# Reshaping a minibinder for an M35 metallo-endopeptidase

The target was an M35 family metallo-endopeptidase from Burkholderiaceae.

Target sequence: MQLRDEGADLVKERLNRLAEWAPEERRRVWTWFGVSDHEIRHTLITGLTATLGVMRSLGPGNFLRADPVLDRSLGCLPTNKNVGTVAHVCGPDTETHTISIHEEFCTIRDRSRAATSKLSTIIHECTHFKDTFGASDPKYGITRFLPEWGQCNPEMAIKNADSISAYVIWLD

Starting binder: MKIKYNQAMVDDFLEEIRREFPGLSDAQFELVVKNAERYFQQLAEEGIDLSKLTKEEFKAWLRQ

Computed backbone of the complex, before any changes:
């Protein structure tokens, strides 16, 4: 609950900055996504607004331990793509917004403004839902190298859950 | 088209889901029920005799 609220606050602050669209925010958008035009601003505002709504609706019941029987029962095929991940969602499940938590989630830090954490993971997973961004994972890892990847791959960066979550959480 | 299946097995499966995941919301559980019905239709179309399908066989299929 606390991390959900903290993540929602970060998303809201980013939406405020996107609405202002000052030169600083245009540079930040370019840094993570390789473009800073009107189209990506609209995409980010639309997707982050929906992401914020989902995040604010999450309660303890939305977080279930990962289980392949449960995953299939909620409508998604079990997949080996989830091996080694800390969490996953069923993107088409916009009715329940269930986040499946893997054992590794308990081993990562609670918060960071510069790396993967429980905080960024909650934001990351919420971007996968089809009623938010419908994001995928072409590049895993919130690292100092992620901006360079995004700048070289702008068409993928806006569809990349870690690029979106990094854009939200990054300090300065 | 209605498909005949073993209701005792279905009830046992759904009870197990409730027991293993006691925090499920009503909306989550309704989705589980809806998808189970859809999956039984799929299995019947594939030629599986639903009257003889066990809970463990169904769970194994779900893990595929």
């Amino acid at each position: 609950m606390q991390l959900r609220d903290e993540g929602a606050d970060l998303v809201k602050e980013r939406l405020n900055r996107l609405a202002e669209w000052a030169p600083e925010e245009r540079r930040r958008v370019w840094t993570w996504f390789g473009v800073s035009d009107h189209e990506i601003r609209h995409t980010l505002i639309t997707g982050l607004t929906a992401t914020l709504g989902v995040m604010r609706s999450l309660g303890p019941g939305n977080f279930l331990r990962a289980d392949p029987v449960l995953d299939r029962s909620l409508g998604c095929l079990p997949t080996n793509k989830n091996v080694g991940t800390v969490a996953h969602v069923c993107g088409p499940d916009t009715e329940t917004h269930t986040i499946s938590i893997h054992e590794e989630f308990c081993t990562i830090r609670d918060r960071s403004r510069a790396a993967t954490s429980k905080l960024s993971t909650i934001i990351h997973e919420c971007t996968h839902f089809k009623d938010t961004f419908g994001a995928s994972d072409p590049k895993y890892g919130i690292t100092r190298f992620l901006p360079e990847w995004g700048q070289c791959n702008p068409e993928m960066a806006i569809k990349n859950a870690d690029s979106i979550s990094a854009y939200v959480i990054w300090l300065d | 088209m209605k498909i005949k299946y073993n209701q005792a097995m279905v009830d046992d499966f759904l009870e197990e889901i409730r027991r293993e995941f006691p925090g499920l919301s009503d909306a989550q559980f309704e989705l589980v029920v809806k998808n189970a019905e859809r999956y039984f239709q799929q299995l019947a179309e594939e030629g599986i005799d639903l009257s003889k399908l066990t809970k463990e066989e169904f769970k194994a299929w779900l893990r595929q």

Every structure and binding outcome here came from computation, and none was measured.

## Around the target's Arg72 and Thr96

We began with Tyr39→Arg + Leu62→Glu + Arg63→Val in the binder. Tyr39 and Leu62 had hydrogen-bonded to the target's Arg72, while Arg63 lay against its Pro68 and Val69. Once these changes were introduced, the predicted interaction weakened sharply. No reliable binding pose emerged, so the loss could not be traced to any one change.

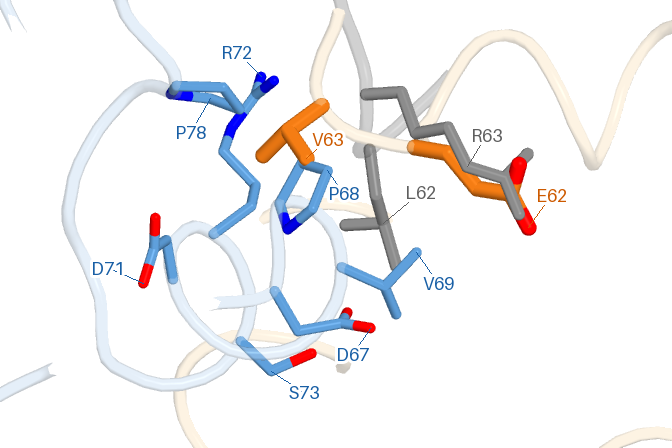
Arg63→Val + Leu62→Glu overlaid on the earlier pose near target Pro68, Val69 and Arg72, with old side chains gray, new ones orange and target residues blue. Here and below, any dashes link polar atoms that lie close in one sampled model; the text goes by what most predictions agree on, which may be fewer bonds.

Next we looked at Gln28→Tyr + Leu31→Tyr. Gln28 had hydrogen-bonded to the target's Gly61 backbone and Thr98, and Leu31 had touched its Leu74. The prediction was much weaker binding. The complex could not be modelled with confidence, perhaps because two large rings were hard to accommodate.

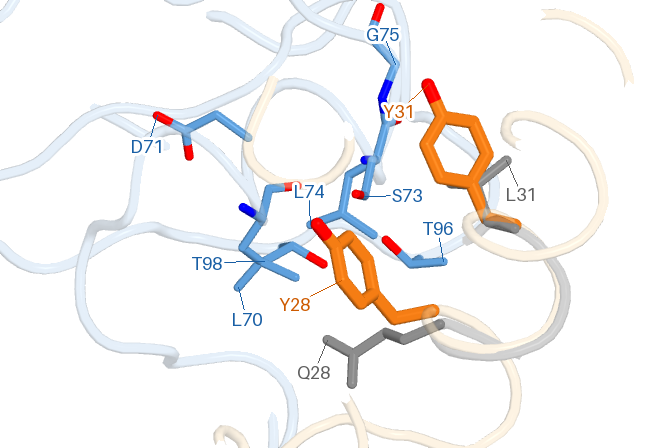
Gln28→Tyr + Leu31→Tyr overlaid on the earlier pose near target Leu74, Thr96 and Thr98.

Round three brought Glu20→Gln + Ala27→Lys + Tyr39→Asn. Glu20 had formed a salt bridge with the target's Arg65, Ala27 had grazed its Thr96, and Tyr39 had held its Arg72. For this variant, predicted affinity improved, and it became the parent sequence. Lys27 reached the target's Glu95 and hydrogen-bonded to its backbone, while Gln20 and Asn39 made only faint contact. A positive side chain beside that acidic loop may have outweighed the losses, though it was not tested alone.

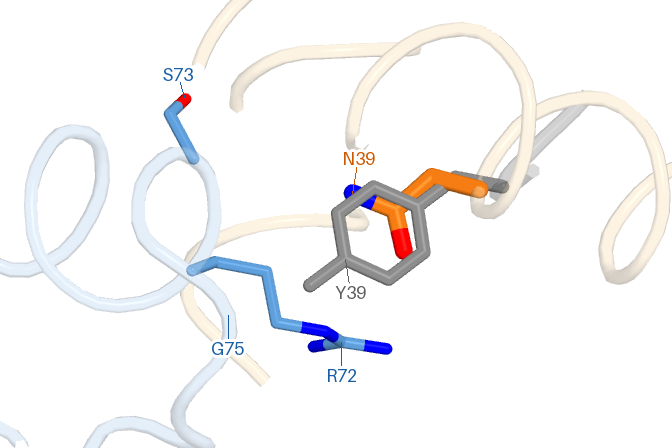
Tyr39→Asn beside target Arg72, Ser73 and Gly75.

Then came Gln42→Glu, at a residue that had only brushed the target's Arg72. The computed verdict was an impaired binder. Glu42 found no steady partner, and although binder Asn39 gained a hydrogen bond to Arg72, binder Leu62 lost its own. Putting an acid near an arginine evidently did not guarantee a salt bridge.

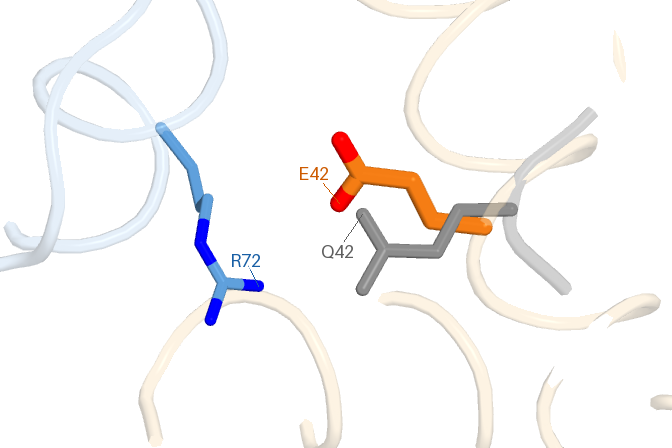
Gln42→Glu beside target Arg72.

## Along the target helix at Val69, Ser73 and Leu74

In round five, Leu31→Tyr + Val32→Leu + Gln64→Tyr replaced residues that had met the target's Leu74, Ser73 and Arg72, respectively. Basically, the combination pushed predicted binding far downward. There was no dependable pose to inspect, but all three side chains had grown, which made crowding a plausible cause.

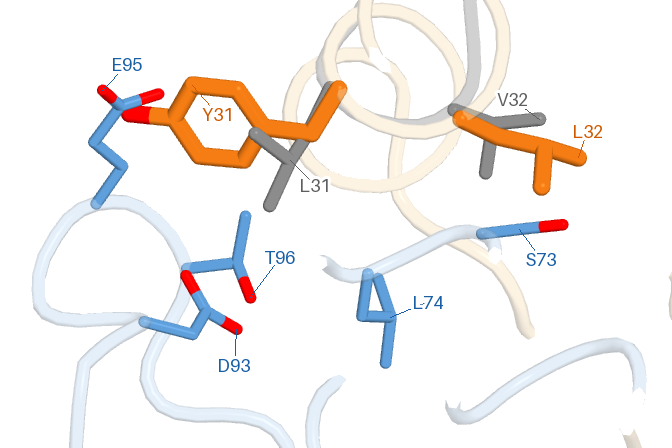
Leu31→Tyr + Val32→Leu overlaid on the earlier pose near target Ser73, Leu74 and Thr96.

Phe13→Trp enlarged a ring that had rested on the target's Val69. The resulting complex was predicted to be far looser than with the parent sequence, and its arrangement was uncertain. Because this change came alone, it suggested that the spot suited phenylalanine's size and shape, and that being aromatic was not enough.

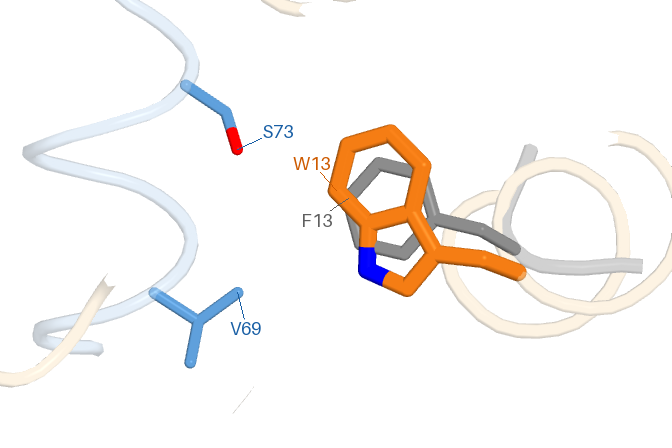
Phe13→Trp beside target Val69 and Ser73.

Round seven combined Gln28→His + Leu31→Tyr + Leu62→Tyr. Gln28 and Leu31 had both leaned on the target's Thr96, and Leu62 on its Arg72. With these changes in place, the modelled interaction weakened greatly.

Yet the new residues all found target partners. His28 hydrogen-bonded to Thr96 and Thr98, Tyr31 to the Leu74 backbone, and Tyr62 to Ser73. Meanwhile, the bond to target Gly61 vanished, binder Phe13 left target Val69, and binder Phe21 left target Leu64 and Arg65. The new rings may have shifted the binder, gaining hydrogen bonds at the expense of more valuable packing.

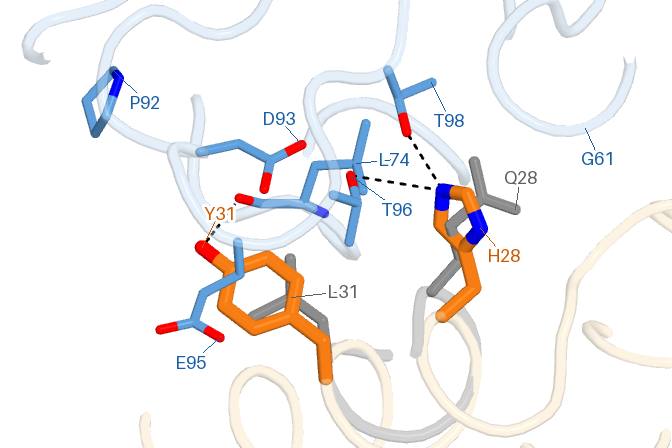
Leu31→Tyr + Gln28→His among target Gly61, Leu74, Thr96 and Thr98.

We then looked at Leu24→Met + Val32→Gln + Leu62→Gln. Leu24 had skimmed the target's Leu64, while Val32 and Leu62 had sat against its Ser73 and Arg72. The predicted call was greatly reduced binding, with no convincing pose. Making two hydrophobic contact residues polar was one possible explanation.

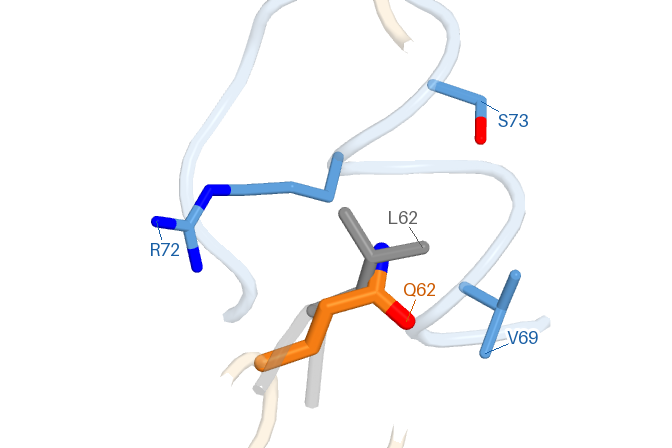
Leu62→Gln overlaid on the earlier pose near target Val69, Arg72 and Ser73.

## The target's Glu95 loop and the binder's periphery

Round nine tried Lys27→Asn + Val32→Lys + Asn39→Glu. The old residues had touched the target's Glu95, Ser73 and, lightly, Arg72. For this variant, computed affinity declined steeply, and no clear pose was found. Losing the lysine beside Glu95 could have hurt, as could putting a long, charged side chain in valine's small space.

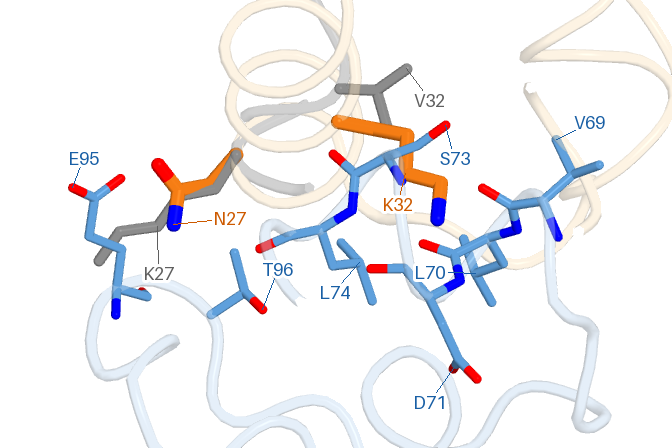
Val32→Lys + Lys27→Asn overlaid on the earlier pose near target Ser73, Leu74 and Glu95.

With Gln28→Lys + Leu62→Ile, we replaced the glutamine that bridged the target's Gly61 and Thr98, and the leucine against its Arg72. The verdict was a severely impaired binder, according to the prediction. The pose was unresolved, but lysine cannot both donate and accept hydrogen bonds through its side chain as glutamine can, and isoleucine's different branching may also have mattered.

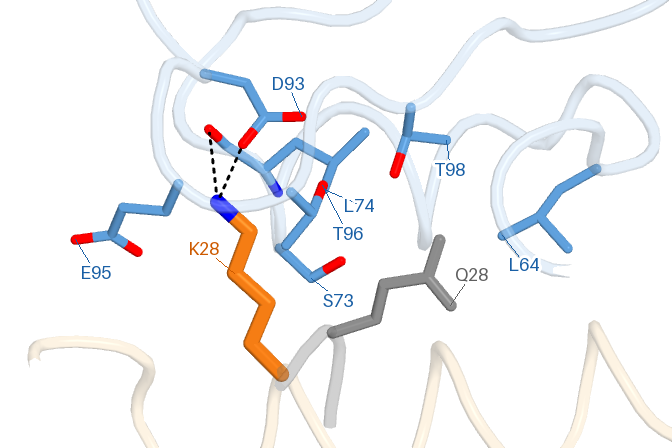
Gln28→Lys near target Leu64, Thr96 and Thr98.

Next was Asn6→Asp + Lys34→Arg. Asn6 had made no lasting target contact, whereas Lys34 had formed a salt bridge with the target's Glu95. In short, the pair pushed predicted binding upward, and this became the parent sequence. Arg34 kept the salt bridge, and Asp6 stayed off the interface. Arginine's broad charged group may have paired better with the carboxylate, although an indirect contribution from Asp6 could not be excluded.

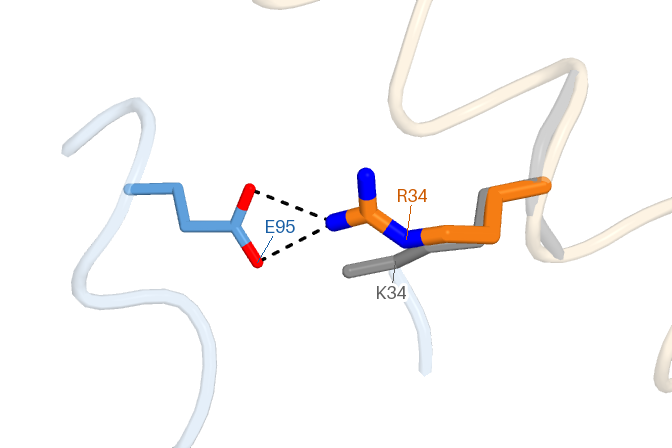
Lys34→Arg beside target Glu95.

Round twelve was Lys27→Leu + Leu31→Tyr + Arg34→Tyr. By now Lys27 only grazed the target's Glu95, while Arg34 paired with it and Leu31 touched target Leu74 and Thr96. This complex was expected to be much looser than with the parent sequence, and it lacked a trustworthy pose. Removing two positive charges beside an acidic loop probably contributed. Tyr31 had also appeared in yet another poor variant, though never by itself.

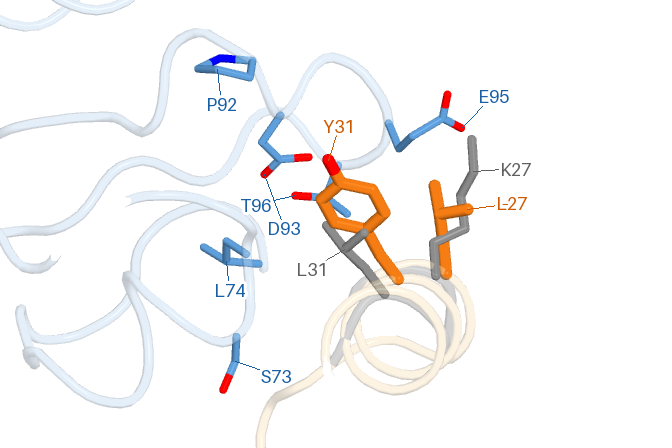
Leu31→Tyr + Lys27→Leu near target Leu74, Asp93, Glu95 and Thr96.

Lys52→Asn + Lys55→Leu replaced two lysines that had no regular contact with the target. Once they were swapped, the predicted interaction persisted essentially unaltered, and the parent sequence was kept. Neither new residue engaged the target, which was presumably why these charges mattered so little.

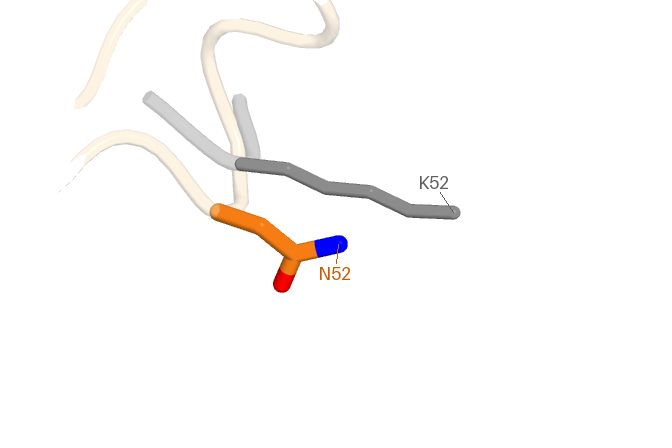
Lys52→Asn, with no target residue close enough to draw.

## The patch around the target's Leu64 and Leu70

We turned to Phe21→Ala + Leu31→Ala. Phe21 had nestled among the target's Leu64, Arg65, Asp67 and Leu70, and Leu31 against its Leu74 and Thr96. The prediction called for a large loss of binding. The binder could not be placed reliably, most likely because alanines were too small to cover those surfaces.

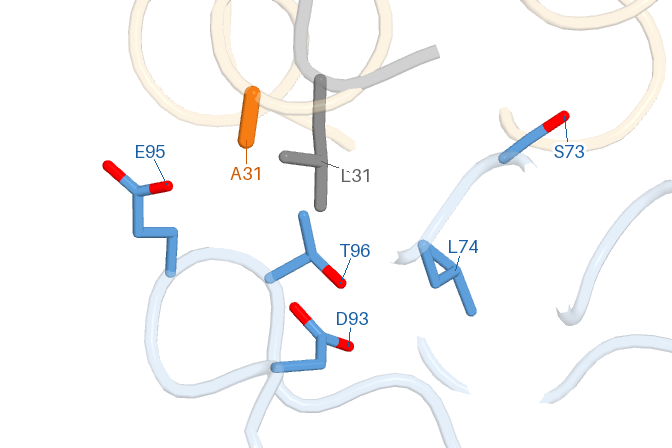
Leu31→Ala near target Leu74, Asp93 and Thr96.

Round fifteen combined Gln20→Met + Phe21→Ala + Gln28→Glu. Gln20 had just reached the target's Arg65, Phe21 had covered the patch beside it, and Gln28 had bonded to target Gly61 and Thr98. For this variant, predicted affinity fell sharply, leaving no credible pose. Besides the missing ring, glutamate was a suspect, since its charged side chain cannot donate a hydrogen bond to a backbone carbonyl.

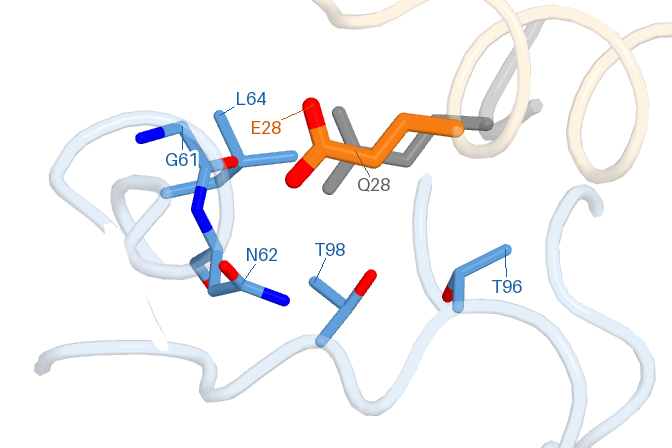
Gln28→Glu overlaid on the earlier pose near target Gly61, Thr96 and Thr98.

Phe21→His + Asn39→Asp changed the same ring, along with an asparagine that now hydrogen-bonded to the target's Arg72 backbone. The modelled verdict was a much poorer binder. His21 hydrogen-bonded to target Asp67 and still touched Leu70, but no longer covered Leu64 or Arg65. Asp39 had no stable contact, and binder Leu62 and Arg63 lost some packing. One new polar bond apparently could not repay those losses.

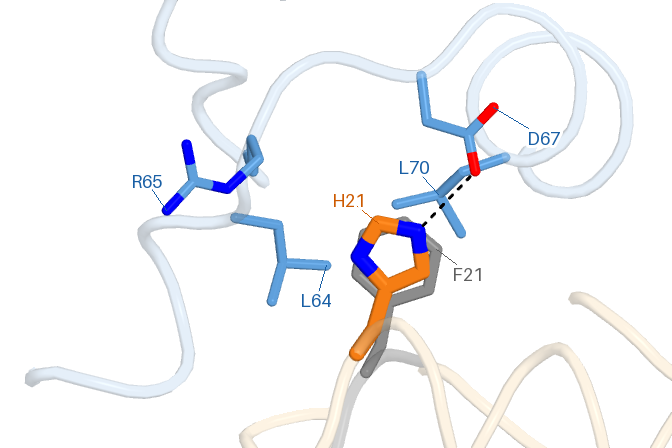
Phe21→His among target Leu64, Arg65, Asp67 and Leu70.

## The binder's C-terminus and second helix

Gln64→His altered the binder's terminal residue, whose backbone had hydrogen-bonded to the target's Arg72. Put simply, it drove predicted binding far down. His64 only brushed target Arg72 and Pro78, while binder Leu31 and Leu62 lost contact with target Thr96 and Val69, respectively. The side chain may have helped position the terminus, so that even a backbone bond depended on it.

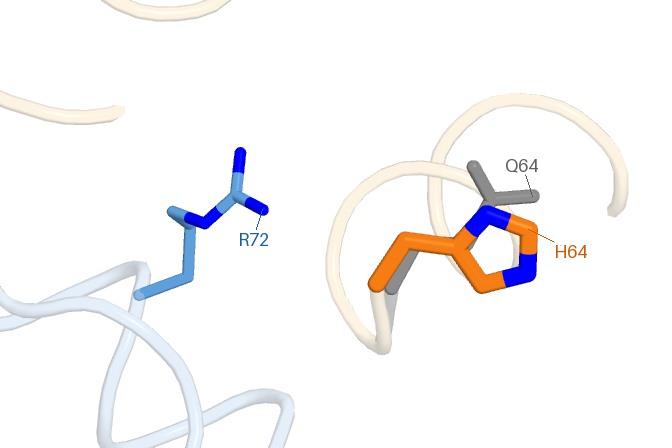
Gln64→His beside target Arg72.

Phe40→Leu came at a position with no persistent target contact. The complex was predicted to be about as tight as with the parent sequence, so the change was not kept. Leu40 also stayed clear of the target. Binder Asn35 lost a hydrogen bond to the target's Leu74 backbone, seemingly at little cost.

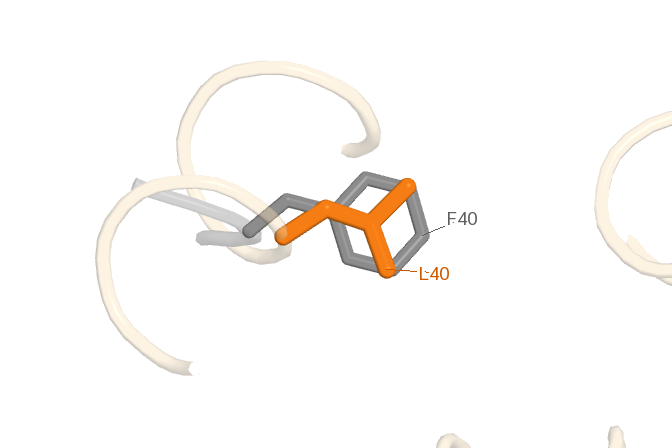
Phe40→Leu, with no target residue near enough to show.

Leu43→Met changed another residue of the second helix that had no steady hold on the target. Once it was introduced, the predicted interaction strengthened, and the change was kept. Met43 made no steady target contact either, so its contacts did not explain the gain. An adjustment of the binder's own packing was one possibility.

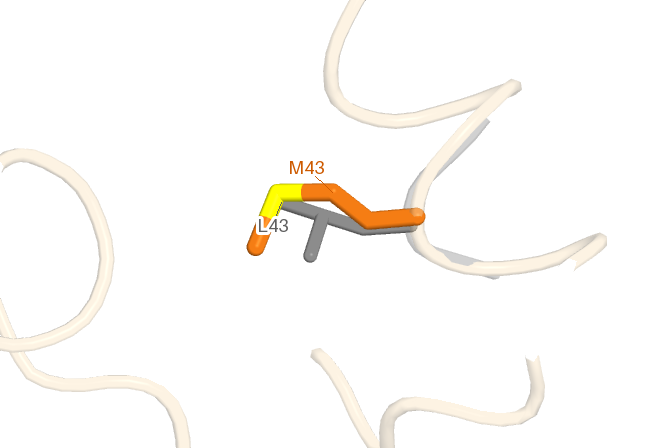
Leu43→Met, with no target residue within drawing range.

## The interface as a whole

That variant was the best design, with predicted binding far better than at the start. It carried Asn6→Asp + Glu20→Gln + Ala27→Lys + Lys34→Arg + Tyr39→Asn + Leu43→Met.

Final binder: MKIKYDQAMVDDFLEEIRRQFPGLSDKQFELVVRNAERNFQQMAEEGIDLSKLTKEEFKAWLRQ

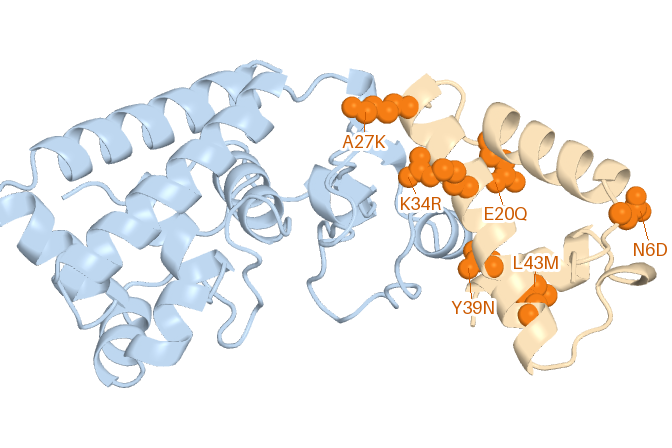
The final complex, with the target pale blue, the binder pale orange and side chains that differ from the start as orange spheres.

So what did this target want? The predictions favored keeping the binder's hydrophobic contacts at their original size: Phe13 on target Val69, Phe21 on the Leu64 and Leu70 patch, Leu31 on Leu74, Val32 on Ser73, and Leu62 on Val69 and Arg72.

Around these, they favored amides that could bond to the target's backbone, with binder Gln28 reaching Gly61, Asn35 reaching Ser73 and Leu74, and Asn39 reaching Arg72. They also favored positive side chains at binder positions 27 and 34, facing target Glu95, and an unchanged tail from Trp61 to Gln64, which held target Arg72 through backbone hydrogen bonds. The starting salt bridge to target Arg65 appeared dispensable.

The clearest things to avoid, each predicted to weaken binding on its own, were tryptophan at binder position 13, histidine at 64 and, less severely, glutamate at 42. Tyrosine at 31 and replacements of Phe21, Gln28, Val32 or Leu62 were also disfavored, though only ever tested alongside other changes. Overall, the predictions favored preserving the central packing and making adjustments around its edges.